Student: The site on this DUF3718 domain-containing protein from Photobacterium mixes greasy side chains with acidic ones along a largely helical surface. How does a nanobody cover the first kind without stranding charges that would rather stay in water?

The target sequence: MKKVLLLSLLCLSFNSFAKDVQDMTKAEATIKHKELHAEVMKNADNSIELKSSCENFNEFAKSAGKHKKVDLLDMKAFDRFSEVSDVCDAKGYSLSY

The starting nanobody, numbered sequentially rather than by an antibody scheme: QVQLQESGGGLVQAGGSLRLSCAASGRGVSPSISAWFRQTPGKEREFVAAIDVKYGYTLYADSVKGRLTISRGNAKNTVSLQMNVLKPDDTAVYYCAANRRPKLEDMEYWGQGTQVTVSS

Modelled complex:
Amino acid sequence: MKKVLLLSLLCLSFNSFAKDVQDMTKAEATIKHKELHAEVMKNADNSIELKSSCENFNEFAKSAGKHKKVDLLDMKAFDRFSEVSDVCDAKGYSLSY
Amino acid sequence: QVQLQESGGGLVQAGGSLRLSCAASGRGVSPSISAWFRQTPGKEREFVAAIDVKYGYTLYADSVKGRLTISRGNAKNTVSLQMNVLKPDDTAVYYCAANRRPKLEDMEYWGQGTQVTVSS
């Protein structure tokens, strides 16, 4: 469902980041990727907060991959993708890349 | 424990292709991450490619992008590395590695290696 969810996903869909992903350096995008990963891990046992954390990670990961301006594809980024996918999928919030 | 067996190595002319396979066997659950590394004498082992076998995510070293492709193999618990447009610099012993958790920098299981030699 991709219609405008004005509450939470609107922030993610428009300018939920202080800086658009396509304007980030690799270092900035790496920091953001780590932050979003940490939020998922922090909320692994809190189903309300976990949903938001999984959605935020997924939206950032899709945007970063789409624009190819940020090389997030290193070994640590791969591990974060896989770990977040396991946590989110276990609670029904499967990621789509 | 999980045991890994590589196959498919050999001698090939520059520009040629090879397909490596890695079969996982043993007691317990299947590994969640599989990867290929390579090593030439006197150098450190180098990352080549990885796949998350459940979700299909892949990662490639810059030196191999567009030429090598990691995928889940046809047989159960098998991972393949399709190697195209091979160069002499690709000559190495190729090791399959696997882990039950996402930790590419600390792989738990390693195969014994298969030699790939690319002649000019």

Tutor: The structures and the changes in binding we discuss all come from computation, not measurement. At the start, the binder's Ile33, Ala50, Tyr57, Leu59 and Leu104 surround target Phe78, while framework Phe37 and Phe47 meet Met75. In CDR2, Asp52 hydrogen-bonds to target Ser82, Lys54 pairs with Asp89, and Tyr55 hydrogen-bonds to Ser85 and Asp86. In CDR3, Pro102 lies against target Asp79, Ser82 and Glu83.

Student: Mutations are all in the binder, and each round is compared with the incumbent, the best design so far. What does Lys103Arg + Glu105Tyr do in CDR3?

Tutor: Predicted affinity is lower. Lys103's backbone hydrogen-bonded to target Asp79, which Arg103 only grazes. Tyr105 meets target Met75 and Lys76 as the glutamate did, but without a charge to complement that lysine, and binder Phe37 loses Met75.

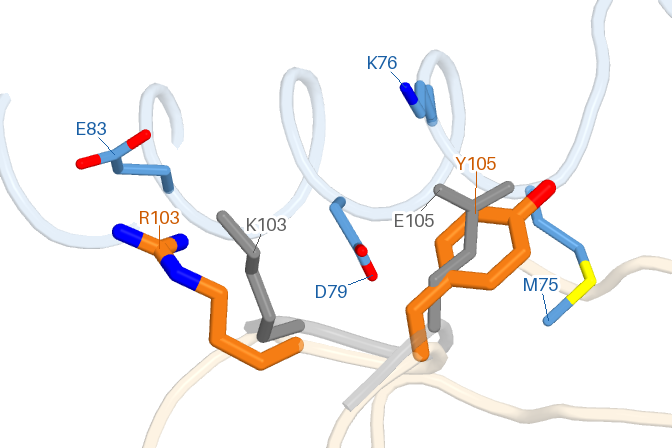
Glu105Tyr + Lys103Arg near target Met75, Lys76 and Asp79, with old side chains gray, new ones orange and target residues blue. Only one of the repeated predictions is pictured each time, with dashes for its possible hydrogen bonds; the discussion ignores those that don't recur across predictions.

Student: And Asp52Glu + Tyr55Thr + Leu59Ile, in CDR2?

Tutor: Predicted affinity is about unchanged, so the starting design stays. Glu52 hydrogen-bonds to target Ser85 instead of Ser82, but brings its charge near Asp86. Thr55 trades the tyrosine's hydrogen bonds for contact with target Phe81 and Leu95, and Ile59 keeps Met75 and Phe78. Gains and losses may cancel.

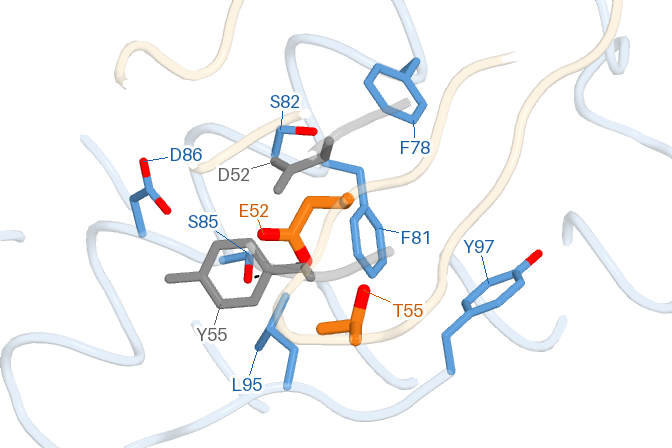
Tyr55Thr + Asp52Glu beside target Phe81, Ser82, Ser85 and Asp86.

Student: What about Asp52Gly + Pro102Leu?

Tutor: This variant is far less likely to bind, by the model, and cannot be placed reliably on the target. Glycine has no side chain to hydrogen-bond with target Ser82, and leucine lacks the ring that restrains CDR3. Added loop flexibility is a possible cause.

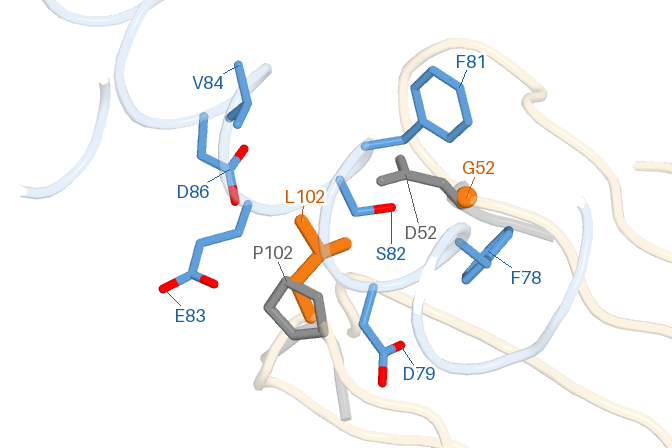
Pro102Leu + Asp52Gly laid onto the earlier design's pose, near target Asp79, Ser82 and Glu83.

Student: How does Tyr55Arg + Tyr57Leu fare?

Tutor: It is predicted to boost binding and becomes the incumbent. Arg55 forms salt bridges with target Asp86 and Asp89, although binder Lys54 loses its own to Asp89. Leu57 gives up the tyrosine's hydrogen bond to target Ser85 and nestles among Leu73, Phe78 and Phe81. Binder Ser32 also gains a hydrogen bond to Asp86. Both mutations suit their surroundings, so neither can take sole credit.

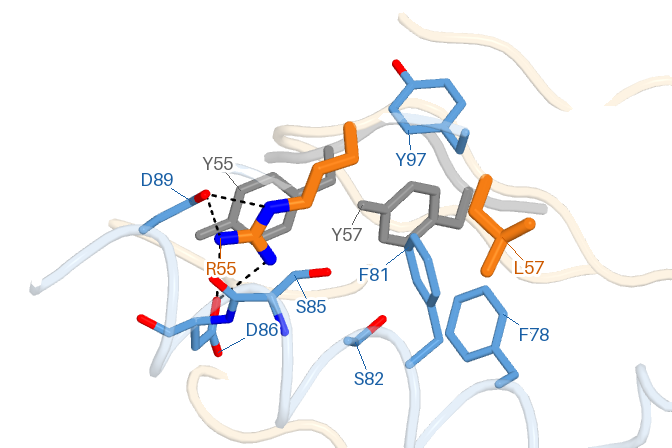
Tyr55Arg + Tyr57Leu with target Phe78, Phe81, Asp86 and Asp89.

Student: What comes of Ser32Lys + Asp52Asn + Arg55Tyr?

Tutor: Predicted affinity is higher, and all three are carried forward. Lys32, in CDR1, turns the hydrogen bond with target Asp86 into a salt bridge. Asn52 keeps the bond to Ser82 and touches Phe78, shedding a negative charge beside an acidic helix. Tyr55 gives up arginine's salt bridges but spreads across target Phe81, Ser85, Leu95 and Tyr97, hydrogen-bonding to Asp89 and the Leu95 backbone. Binder Lys54 regains Asp89. The lysines seem to cover the acids, freeing position 55 for a ring.

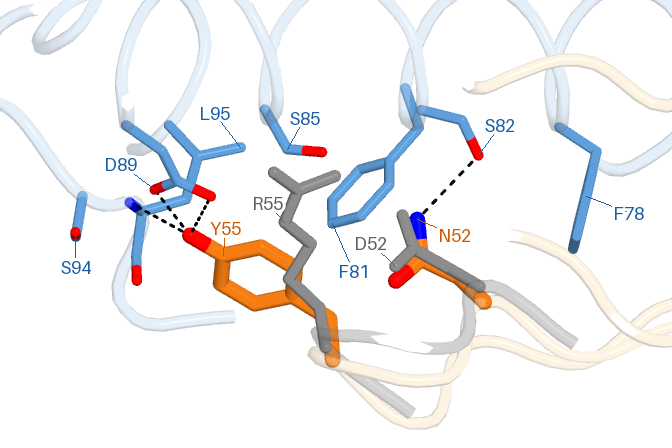
Arg55Tyr + Asp52Asn among target Phe78, Ser82, Asp89 and Leu95.

Student: What happens with Ile33Leu + Lys54Asn + Leu57Trp?

Tutor: Predicted affinity is much lower. Leu33 still meets target Phe78, but neutral Asn54 loses the Asp89 salt bridge and finds no lasting partner. Trp57 retains Phe81 and Tyr97 while losing Leu73 and Phe78, perhaps because it is too bulky to sit where leucine did.

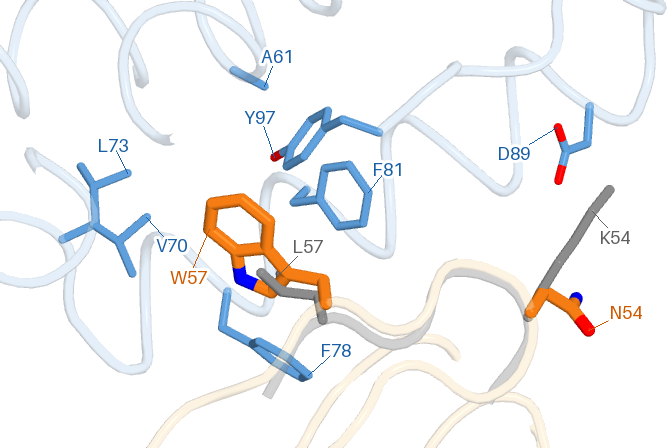
Leu57Trp + Lys54Asn near target Leu73, Phe78, Phe81 and Asp89.

Student: And Leu57Tyr + Thr58Ser + Leu104Ser?

Tutor: The combination is predicted to diminish binding. Tyr57 reaches the same target residues as leucine, and position 58 stays peripheral. Ser104 adds a hydrogen bond to target Asp79 but offers Met75 and Phe78 less nonpolar surface. That may matter, as may the loss of a salt bridge that the incumbent's Lys103 makes with target Glu83.

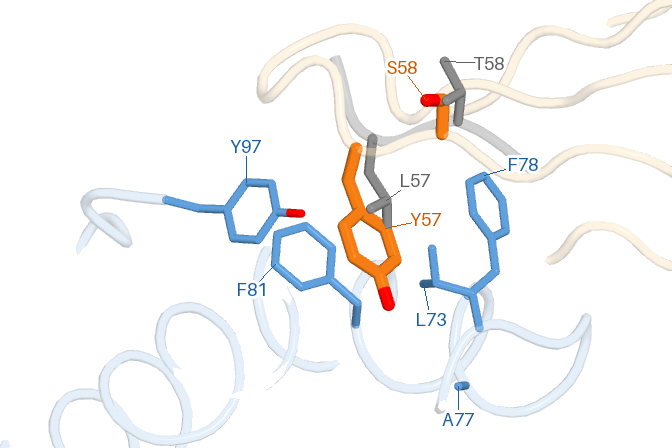
Leu57Tyr + Thr58Ser beside target Leu73, Phe78, Phe81 and Tyr97.

Student: Where does Asn52Tyr + Tyr55Phe + Leu104Val lead?

Tutor: To a design much less likely to bind, by the model. Tyr52 hydrogen-bonds to target Asp86 in place of Ser82 and leaves Phe78. Without a hydroxyl, Phe55 loses the hydrogen bonds to Asp89 and the Leu95 backbone, along with contact with Phe81. Val104 keeps leucine's partners, so suspicion falls mainly on CDR2.

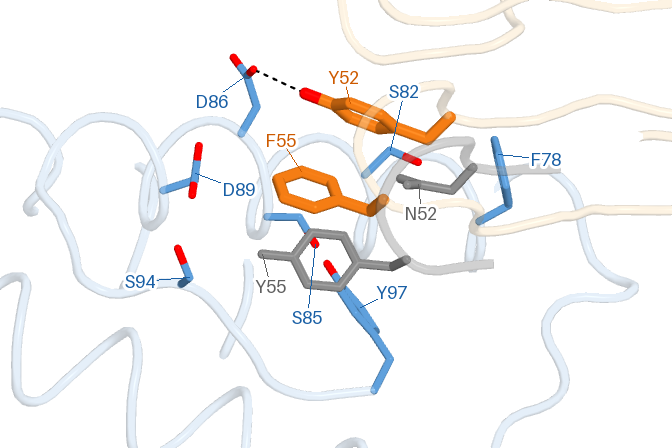
Tyr55Phe + Asn52Tyr near target Phe78, Ser82, Asp86 and Asp89.

Student: What of Ala50Phe + Tyr55Phe?

Tutor: Predicted affinity falls steeply, and no dependable bound arrangement emerges. Ala50 sits against target Phe78, where a phenyl ring might not fit, and position 55 again lacks its hydroxyl. With no trustworthy contacts, these remain guesses.

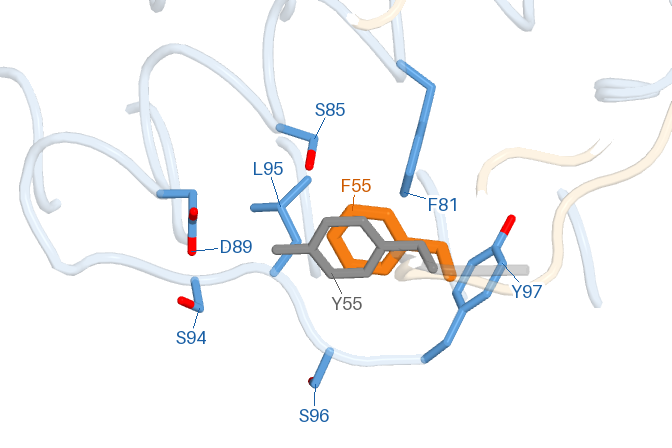
Tyr55Phe with target Phe81, Asp89, Leu95 and Tyr97.

Student: How about Ala50Phe + Pro102Leu + Lys103Asn?

Tutor: By the model, binding is far less likely, and the docking is again uncertain. Besides possible crowding at target Phe78, the variant gives up the proline that lay along Ser82, Glu83 and Asp86, and the positive charge that paired with Glu83.

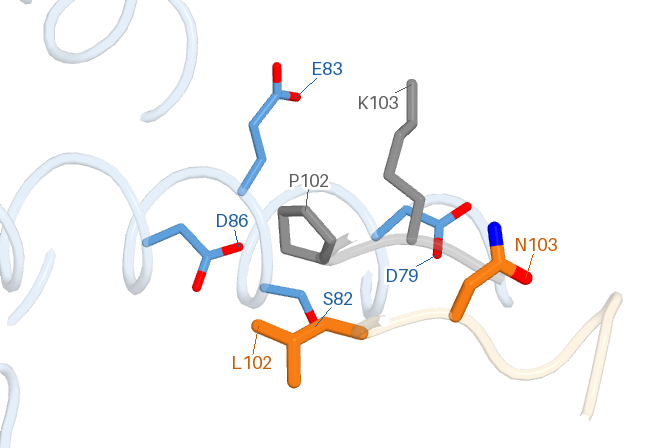
Pro102Leu + Lys103Asn near target Asp79, Ser82, Glu83 and Asp86.

Student: What does Ile51Asp + Leu57Val + Lys103Arg give?

Tutor: Lower predicted affinity. Position 51 only brushes target Phe78 either way. The shorter Val57 no longer reaches Leu73, and Arg103 touches Asp79 but loses the Glu83 salt bridge. Keeping a positive charge apparently does not guarantee keeping its partner.

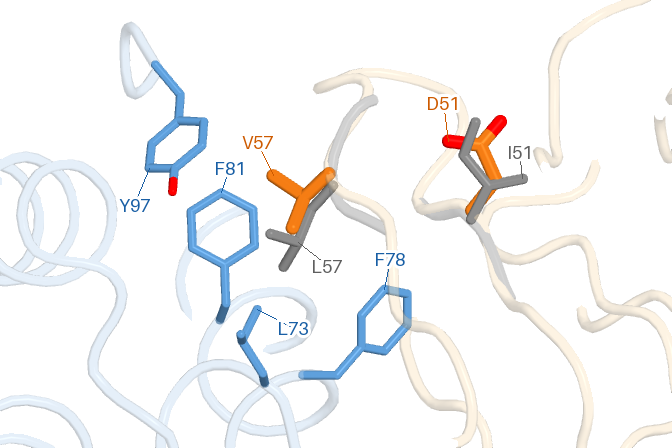
Leu57Val + Ile51Asp beside target Leu73, Phe78 and Phe81.

Student: And Pro102Lys + Lys103Asp + Leu104His, all in CDR3?

Tutor: They are predicted to diminish binding sharply. Of the proline's partners, Lys102 keeps only target Glu83. Asp103 replaces a salt bridge with a negative charge near Asp79, which should repel it. His104 adds a hydrogen bond to Asp79 but loses Met75.

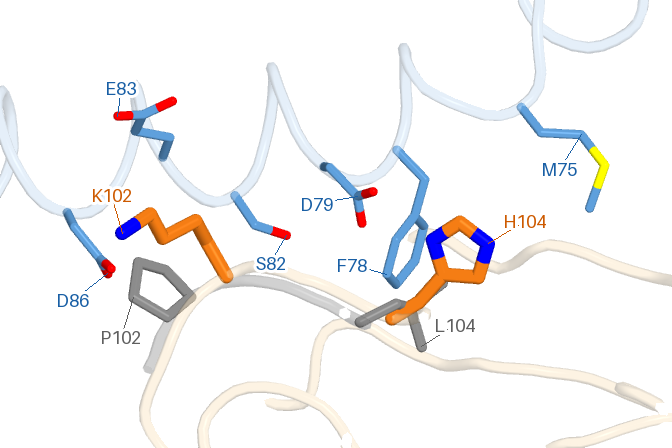
Pro102Lys + Leu104His among target Met75, Phe78, Asp79 and Glu83.

Student: What is the result of Ala50Val + Thr58Leu + Pro102Lys?

Tutor: Predicted affinity is far lower. Val50 still touches target Phe78 and Leu58 remains marginal, but Lys102 makes no sustained contact where proline lay along the helix. Binder Tyr55 also leaves Phe81. Even near acids, lysine seems a poor substitute for proline's compact shape.

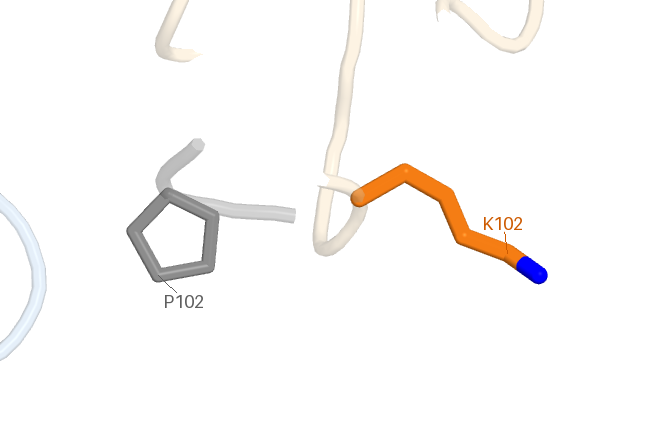
Pro102Lys, with the old binder laid onto the new pose and no target residue close enough to draw.

Student: What about Lys32Ser + Ile51Glu + Thr58Tyr?

Tutor: The model makes this design much less likely to bind. Ser32 loses the salt bridge to target Asp86 and holds nothing steadily, while binder Tyr55 gains Asp86 but loses Phe81. Positions 51 and 58 remain at the fringe. Ile51 usually faces into a nanobody's fold, so a charge there could also unsettle CDR2.

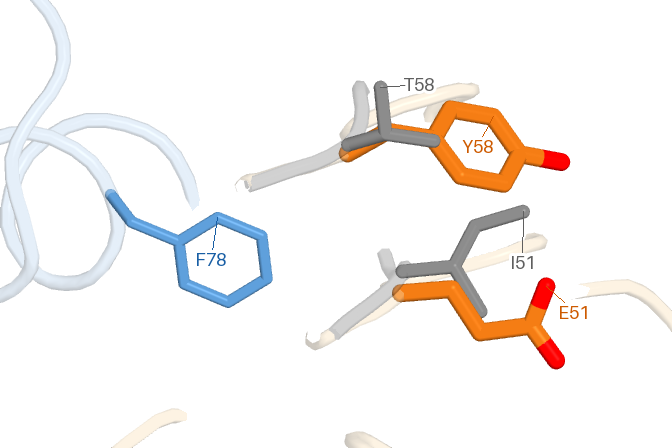
Thr58Tyr + Ile51Glu near target Phe78.

Student: How does Ala50Gly + Leu57Asp turn out?

Tutor: There is a large drop in predicted affinity. Gly50 lacks the methyl that met target Phe78. Asp57 puts a carboxylate by the nonpolar patch, losing Leu73 and Phe81 and only skimming Phe78 and Tyr97. Both mutations remove hydrophobic cover, the likely cost.

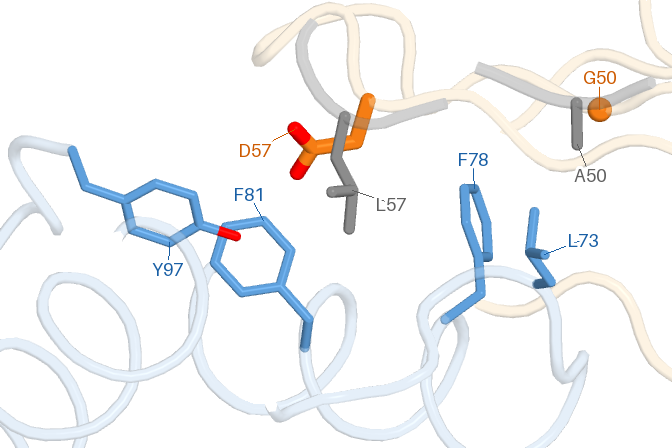
Leu57Asp + Ala50Gly beside target Leu73, Phe78, Phe81 and Tyr97.

Student: And Ile51Leu + Leu57Ile?

Tutor: The pair is predicted to diminish binding. Leu51 stays at the edge of target Phe78. Ile57 keeps Phe78, Phe81 and Tyr97 but, like valine, misses Leu73, and binder Tyr55 again loses Tyr97. Branching next to the backbone may suit this spot less well, though the change at 51 could contribute.

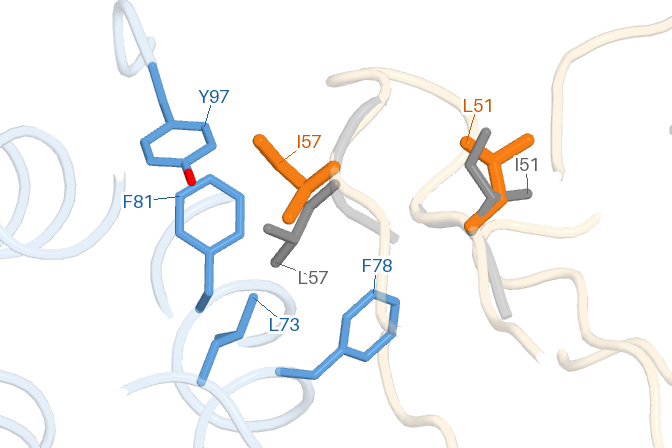
Leu57Ile + Ile51Leu with target Leu73, Phe78, Phe81 and Tyr97.

Student: What does Tyr55Lys + Leu57Phe do?

Tutor: Predicted affinity is lower. Lys55 forms a salt bridge with target Asp89 and keeps the hydrogen bond to the Leu95 backbone, but loses the ring's contact with Phe81 and Tyr97. Phe57 holds Phe78 and Phe81 and gains Ser82, leaving Leu73 and Tyr97. The added charge apparently cannot repay the lost packing.

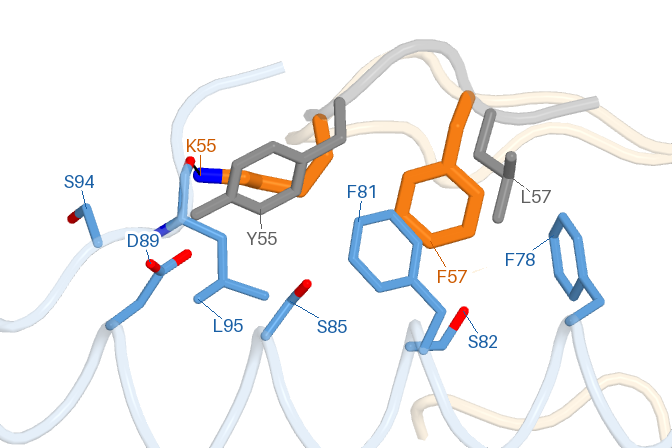
Tyr55Lys + Leu57Phe near target Phe78, Phe81, Asp89 and Leu95.

Student: Which design is best overall?

Tutor: The incumbent from round five, whose net mutations are Ser32Lys + Asp52Asn + Tyr57Leu. Its predicted affinity is far higher than the starting design's, and its interface is modelled with confidence.

Its sequence: QVQLQESGGGLVQAGGSLRLSCAASGRGVSPKISAWFRQTPGKEREFVAAINVKYGLTLYADSVKGRLTISRGNAKNTVSLQMNVLKPDDTAVYYCAANRRPKLEDMEYWGQGTQVTVSS

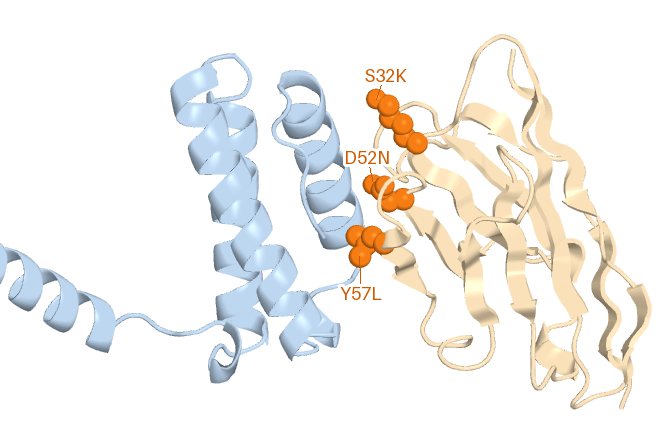
The whole final complex, target pale blue and binder pale orange, with side chains that differ from the start as orange spheres.

Student: So what does this target want from a binder?

Tutor: The predictions favor close nonpolar cover over target Leu73, Met75, Phe78 and Phe81. On the binder, that means leucine at 57, a small alanine at 50, and support from Ile33, Phe47, Leu59 and Leu104. Along the acidic helix, they favor binder Lys32, Lys54 and Lys103 opposite target Asp86, Asp89 and Glu83 respectively, with neutral Asn52 bonding to Ser82 and compact Pro102 alongside. With those lysines present, tyrosine suits position 55, offering a ring for packing and a hydroxyl for hydrogen bonds.

Since mutations always came in groups, individual preferences are inferences. Still, the predictions argue against adding negative charge near the target's acids or its greasy patch, resizing Ala50, replacing Pro102, stripping Tyr55 of its hydroxyl, or exchanging Leu57 for a ring or a side chain branched next to the backbone.